Biochemist: The target is a polymerase nucleotidyl transferase domain-containing protein from Bacteroidota: MRNLIIFDLDKTCLMTNDNSNTFSIIREIVSRILPNSKILLFGSRARKDYSDDSDYDFLIITRETIDIRKKRTLKSVLRKELAQLKIPADILIQSEEEIISKKEITGHILRHVLREGVAL

The starting binder is a nanobody, numbered sequentially along its chain: QVQLQESGGGLVQAGSSLRLACAATGSVSSIIHMGWYRQAPGKQRGMVAIIGNYLPPQYADSVKGRFTISRDNAKNTVYLQMNSLKPEDTATYYCHANVQSVSGGLYDFEQYWGQGTQVTVSS

The two are predicted to dock like this:
Amino acid sequence: MRNLIIFDLDKTCLMTNDNSNTFSIIREIVSRILPNSKILLFGSRARKDYSDDSDYDFLIITRETIDIRKKRTLKSVLRKELAQLKIPADILIQSEEEIISKKEITGHILRHVLREGVAL
Amino acid sequence: QVQLQESGGGLVQAGSSLRLACAATGSVSSIIHMGWYRQAPGKQRGMVAIIGNYLPPQYADSVKGRFTISRDNAKNTVYLQMNSLKPEDTATYYCHANVQSVSGGLYDFEQYWGQGTQVTVSS
């Protein structure tokens, strides 16, 4: 069941042709804090309609569901680390199971994220 | 698809130095960062030092100023120089690598561990 999410996202374009260090830095930070995860870029930077001051919007996909309090702590740590490097970010954290249960809910932000997301 | 081979552990007296080495083979271009963790009996495995491609090295507070992590990119090897060793540094030291792979159009982060090398510091 957990691997079915990968099938749903396997057509996501790898938009890692950015030669900037920014995506590599994001990957290094996230992998230190959430080492068994996947990352998806979404929002204006995935659509390539961003300005220089646009936030980086990314979804971290975890193998296990994380309770809401720990998610809040993890997001705070990640935002602090990224902000120290001048990388403003909005972060979603969802498990593979949560994505499966939520992606069909009309109006849910995950439907938009999964539709436009680009692997980091 | 990364293999880690540690070396350099041993038994030393307090105040001595040791240098650990960890050679990485396999898909080494996919390594995001490498580092050293340690685990003493009855304790959880804890970070000692991490080195990556873009960020400064990170150290546990207990080893700052005494331990130095470095990397030889030509040999795909990281080193941990451990100076002023204390009995509380006694542990099994594990080399660690976090590796990116591409699966279904996504980057996965995967962890790889060495077999561990024992460091024992007598008083």

Structural biologist: All the structures and binding outcomes we discuss are computed predictions, with nothing measured experimentally.

Biochemist: What does Gln100Asp + Phe109Asn do in the binder's CDR3?

Structural biologist: Gln100 grazes target Arg27, while Phe109 lies against target Arg27, Val30, Ser31, Pro35 and Ile39. The pair is predicted to destabilize the complex. Asp100 gains a salt bridge to Arg27, but the ring's packing disappears, as does binder Asp108's salt bridge to target Lys38. The losses probably outweigh the gain, and the starting sequence remains the working design.

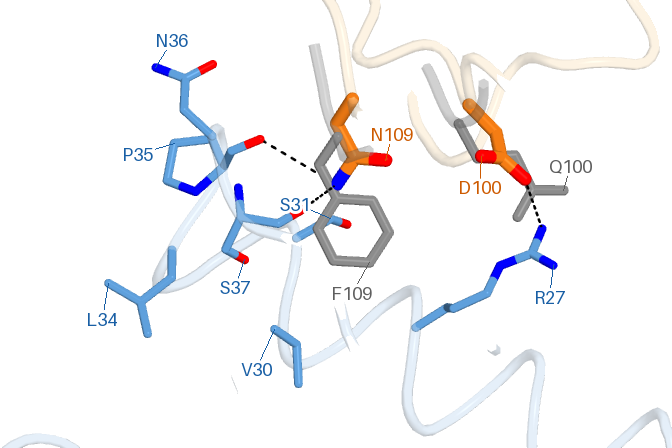
Gln100Asp + Phe109Asn, with old side chains gray, new ones orange, and target residues including Arg27, Val30 and Ser37 blue. Only one of the repeated predictions is pictured each time, with dashes for its possible hydrogen bonds; the text goes by what most predictions agree on, which may be fewer bonds.

Biochemist: And Leu55Arg + Pro56Glu in CDR2?

Structural biologist: Leu55 rests on Glu28, Ile29 and Arg32 of a target helix, and Pro56 brushes Arg32. This variant scores far below the working design. It has no reliable placement, so its contacts cannot tell us why.

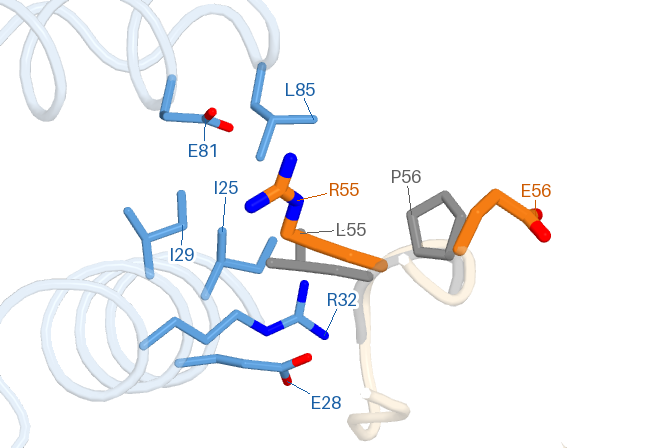
Leu55Arg + Pro56Glu, overlaid on the earlier pose beside target Glu28, Ile29 and Arg32.

Biochemist: What about Leu55Ser + Gly104Lys?

Structural biologist: Leu55 has those same helix contacts, and Gly104 in CDR3 skims target Leu9 and Asp10. The step is predicted to be neutral and is not kept. Ser55 trades packing for an added hydrogen bond to target Glu28, which may compensate, while Lys104 hardly reaches the target.

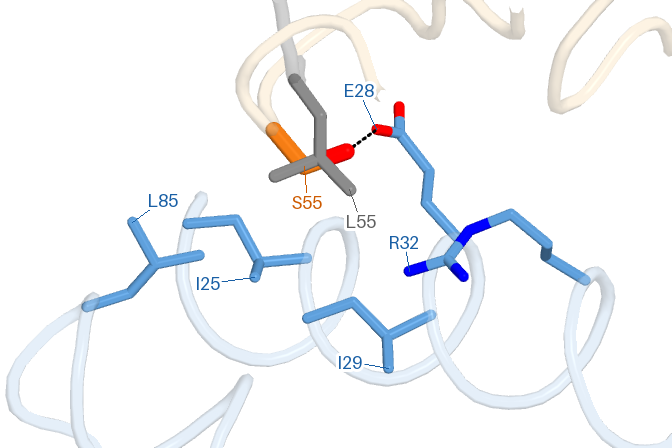
Leu55Ser beside target Glu28, Ile29 and Arg32.

Biochemist: How does Gln58Asp fare in CDR2?

Structural biologist: Gln58 makes only glancing contact with target Arg32. The mutation is predicted to be beneficial and enters the working design. Asp58 is still marginal to the interface, but the binder shifts: its Leu106 gains target Leu40, its Tyr107 leaves target Leu120, and its Asp108 loses the salt bridge. Longer-range attraction to Arg32 is plausible, though the contacts do not clearly explain the gain.

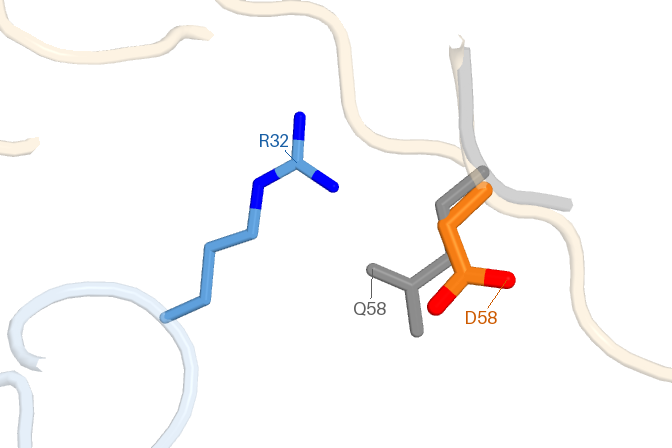
Gln58Asp near target Arg32.

Biochemist: What happens with Tyr107Asp in CDR3?

Structural biologist: Tyr107 leans on target Arg27 and Ile39 and pairs with the Ile39 backbone. The mutation is predicted to be tolerated, without being adopted. Asp107 preserves that pairing, forms a salt bridge with Arg27 and bonds to the target's Leu120 backbone. These may offset losing the ring and a hydrogen bond from binder Gln100 to Arg27.

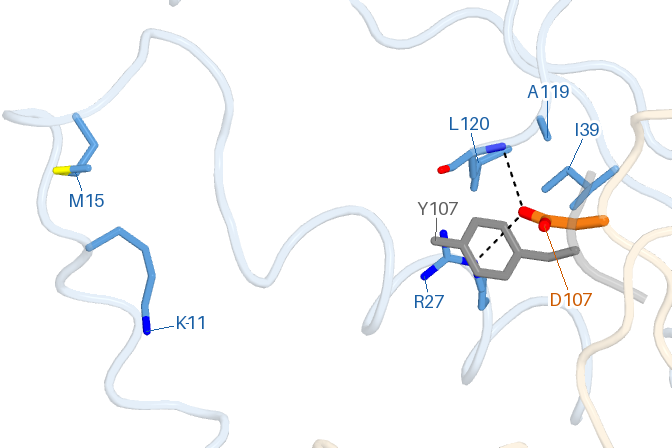
Tyr107Asp among target Arg27, Ile39 and Leu120.

Biochemist: And Ser103Ala + Leu106Phe in the same loop?

Structural biologist: Ser103 has no lasting contact, while Leu106 sits on Lys38 and Leu40 of a target strand. The pair is predicted to be neutral and is left out. Phe106 retains both partners and adds target Ile61, suggesting room for a larger hydrophobic group but little reward.

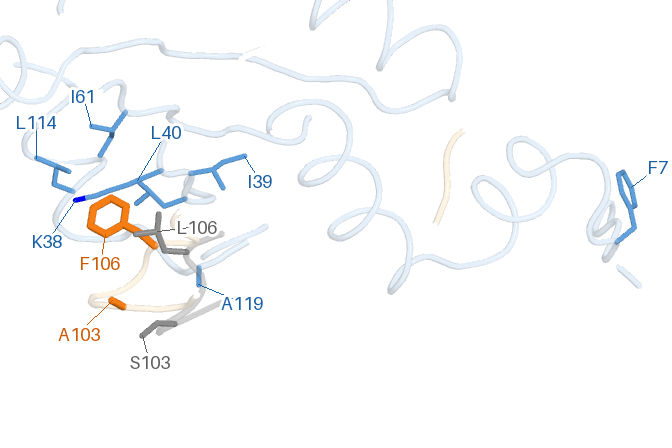
Ser103Ala + Leu106Phe, with target Lys38, Leu40 and Ile61.

Biochemist: What does Tyr107Met do?

Structural biologist: Starting again from tyrosine against target Arg27 and Ile39, this scores below the working design. Met107 meets target Leu120 instead, and binder Gln100 again loses its bond to Arg27. Comparison with aspartate suggests that holding Arg27 and the Ile39 backbone matters more than hydrophobicity.

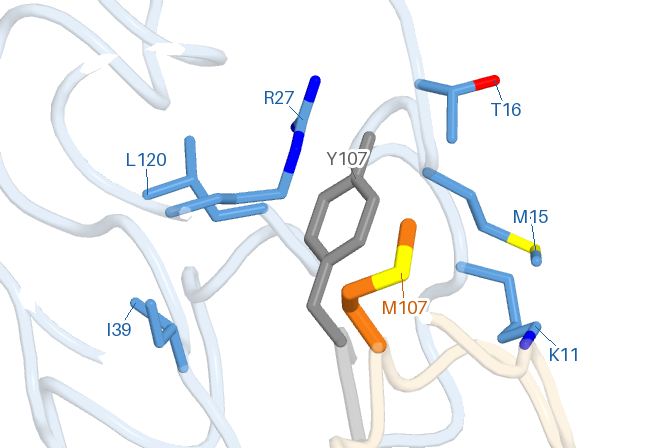
Tyr107Met near target Arg27, Ile39 and Leu120.

Biochemist: How about Tyr54Asn + Gln111Glu?

Structural biologist: Tyr54 in CDR2 covers target Asn21, Ser24 and Ile25, and Gln111 in CDR3 touches target Pro35. The step is predicted to stabilize the complex, and both mutations join the working design. Asn54 adds hydrogen bonds to target Glu28 and the Ser24 backbone, although binder Leu55 loses its backbone bond to Glu28. Glu111 keeps Pro35 and hydrogen-bonds to target Asn36. The new polar contacts probably help, but neither mutation can be credited alone.

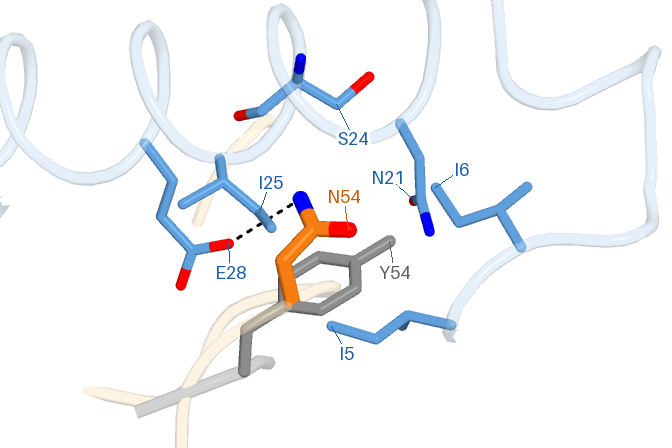
Tyr54Asn beside target Asn21, Ser24, Ile25 and Glu28.

Biochemist: What does Phe109Asn do by itself?

Structural biologist: The ring now lies between the target's helix and strand, against Arg27, Val30, Ser31, Ser37 and Ile39. Replacing it is predicted to be severely damaging. Asn109 makes several hydrogen bonds with target Asn36 and Ser37 but gives up Arg27, Val30 and Ile39, and binder Tyr107 loses its hold on Arg27 and Ile39. Extra polar bonds apparently cannot replace the aromatic packing.

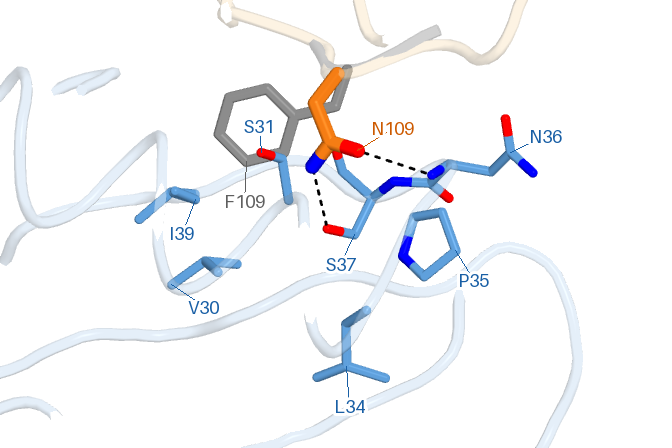
Phe109Asn among target Val30, Ser31, Asn36, Ser37 and Ile39.

Biochemist: And Glu110Val next door?

Structural biologist: Glu110 only skirts target Pro35, Asn36 and Arg63. The variant scores about level with the working design, which stays unchanged. Val110 merely grazes Pro35, so the charge here seems to contribute little.

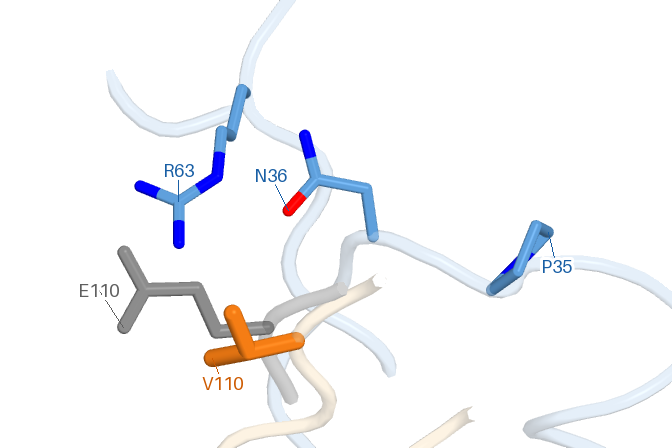
Glu110Val near target Pro35, Asn36 and Arg63.

Biochemist: What comes of Tyr107Trp + Glu110Pro?

Structural biologist: Tyr107 now contacts target Arg27, Ala119 and Leu120 and pairs with the Ile39 backbone, while Glu110 is peripheral. The combination is predicted to be strongly deleterious. Trp107 reaches target Met15 but loses Arg27 and that pairing, and binder Phe109 loses target Val30 and its backbone bond to Ser37. The bulkier ring, the rigid proline or both may pull CDR3 out of line with the strand.

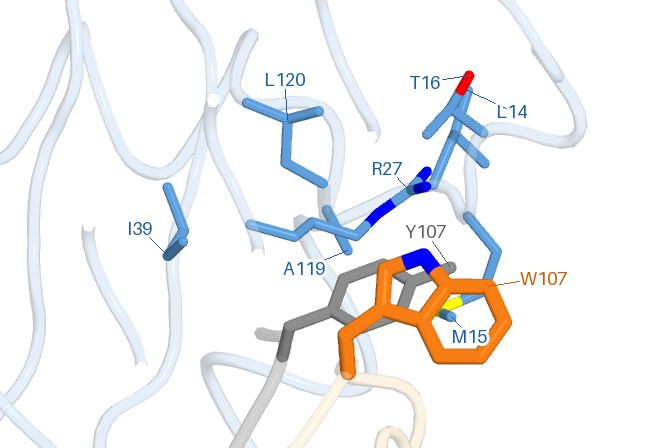
Tyr107Trp with target Met15, Arg27, Ile39 and Leu120.

Biochemist: What about Asn53Glu + Asn98Arg?

Structural biologist: Asn53 in CDR2 bonds through its backbone to target Glu28, and Asn98 in CDR3 bonds to the target's Pro35 backbone. This step scores far below the working design. Glu53 keeps its bond, but Arg98 only rests against Pro35, and the binder shifts, costing its His33 and Tyr107 packing on the helix. Arginine's bulk or a negative charge near Glu28 could be responsible.

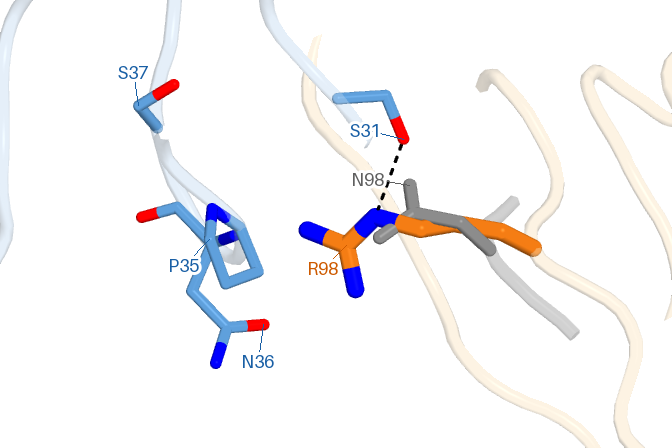
Asn98Arg beside target Ser31, Pro35 and Asn36.

Biochemist: How does His33Asn fare in CDR1?

Structural biologist: His33 hydrogen-bonds to target Ser31 and presses against Ser31 and Arg32. The mutation is predicted to destabilize the complex greatly. Asn33 keeps the hydrogen bond without the packing, and binder Asn98 switches from the target's Pro35 backbone to Ser31. The ring's shape therefore seems to matter beyond its polarity.

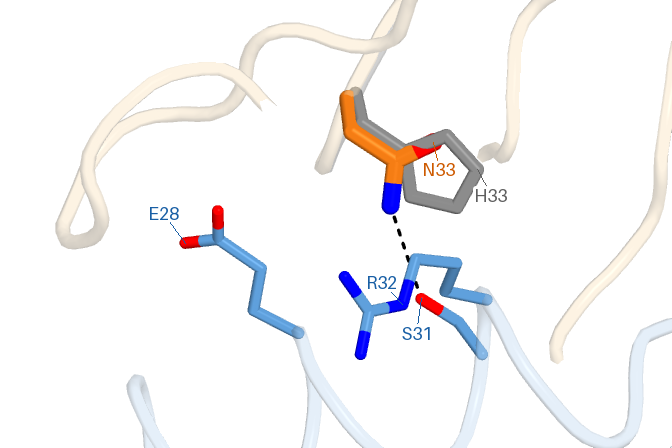
His33Asn next to target Glu28, Ser31 and Arg32.

Biochemist: And Asn98Ala?

Structural biologist: Asn98 has that hydrogen bond to the target's Pro35 backbone. The mutation is predicted to be highly damaging. Ala98 cannot form the bond and scarcely reaches target Ser31. Arginine also lacks this bond, consistent with a need for a short, well-placed donor.

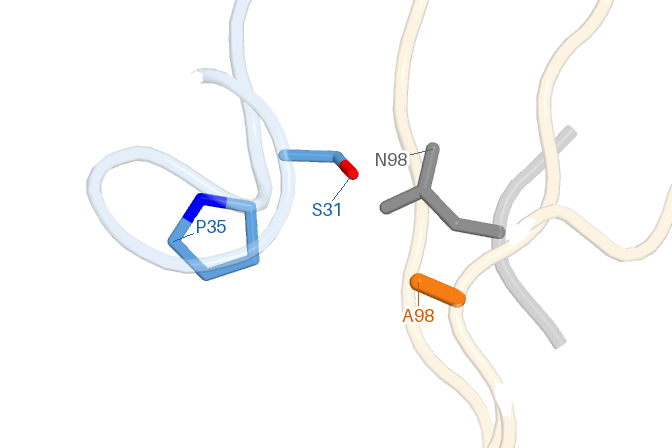
Asn98Ala near target Ser31 and Pro35.

Biochemist: What happens with Glu110Tyr?

Structural biologist: Glu110 lies at the fringe of target Pro35, Asn36 and Arg63. Tyrosine is predicted to be deleterious. It gains packing against Arg63, so the contacts leave the decline unexplained.

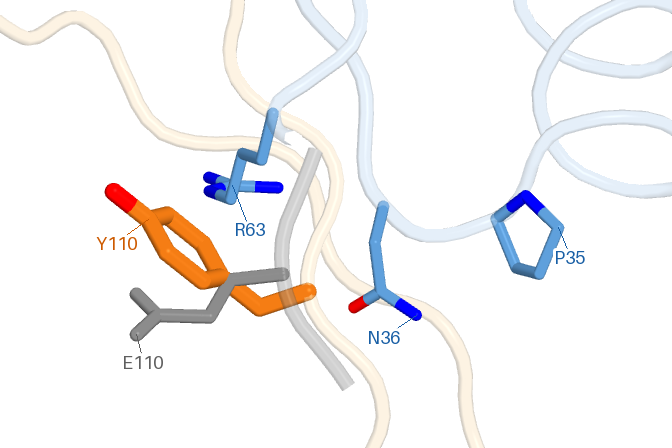
Glu110Tyr beside target Pro35, Asn36 and Arg63.

Biochemist: And Asn54Asp + Phe109Asn?

Structural biologist: Asn54 bonds to target Ser24 and Glu28, and Phe109 spans the patch around target Val30 and Ile39. The pair scores far below the working design. Asp54 loses its side-chain hydrogen bonds and puts a negative charge beside Glu28, while Asn109 again sheds most of the ring's packing. Repulsion may contribute, but Phe109Asn alone already brings a large predicted loss.

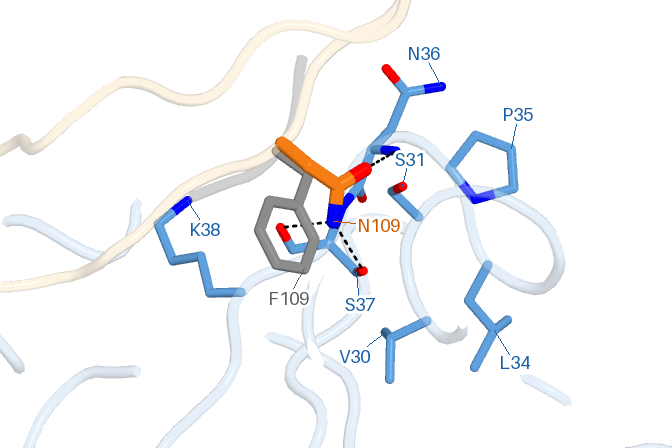
Phe109Asn with target Val30, Ser31, Asn36 and Ser37.

Biochemist: Which design comes out best overall?

Structural biologist: The one carrying Tyr54Asn + Gln58Asp + Gln111Glu. It scores far above the start, with moderate confidence in its predicted interface. Its sequence is: QVQLQESGGGLVQAGSSLRLACAATGSVSSIIHMGWYRQAPGKQRGMVAIIGNNLPPDYADSVKGRFTISRDNAKNTVYLQMNSLKPEDTATYYCHANVQSVSGGLYDFEEYWGQGTQVTVSS

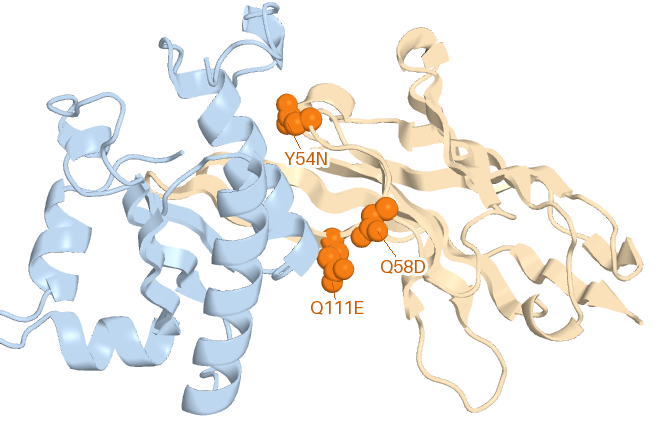
The final complex, with the target pale blue, the binder pale orange, and the side chains from Tyr54Asn + Gln58Asp + Gln111Glu as orange spheres.

Biochemist: So what does this target want from a binder?

Structural biologist: The predictions favor gripping both its helix and the neighboring strand. The clearest binder anchors are an aromatic Phe109 against target Val30 and Ile39, the His33 ring on target Ser31 and Arg32, and Asn98 donating a hydrogen bond to the target's Pro35 backbone. Binder position 107 accepts tyrosine or aspartate, both of which engage target Arg27 and pair with Ile39.

Around that core, the predictions favor an acidic Asp58 near target Arg32, and the polar pair Asn54 and Glu111 taken together. Binder position 106 accommodates leucine or phenylalanine, and 110 accepts valine but fares worse with tyrosine. They disfavor shrinking the anchors or disturbing CDR3's backbone pairing with the strand. New charges at binder positions 53 to 56 also look risky, although each appears only alongside another mutation.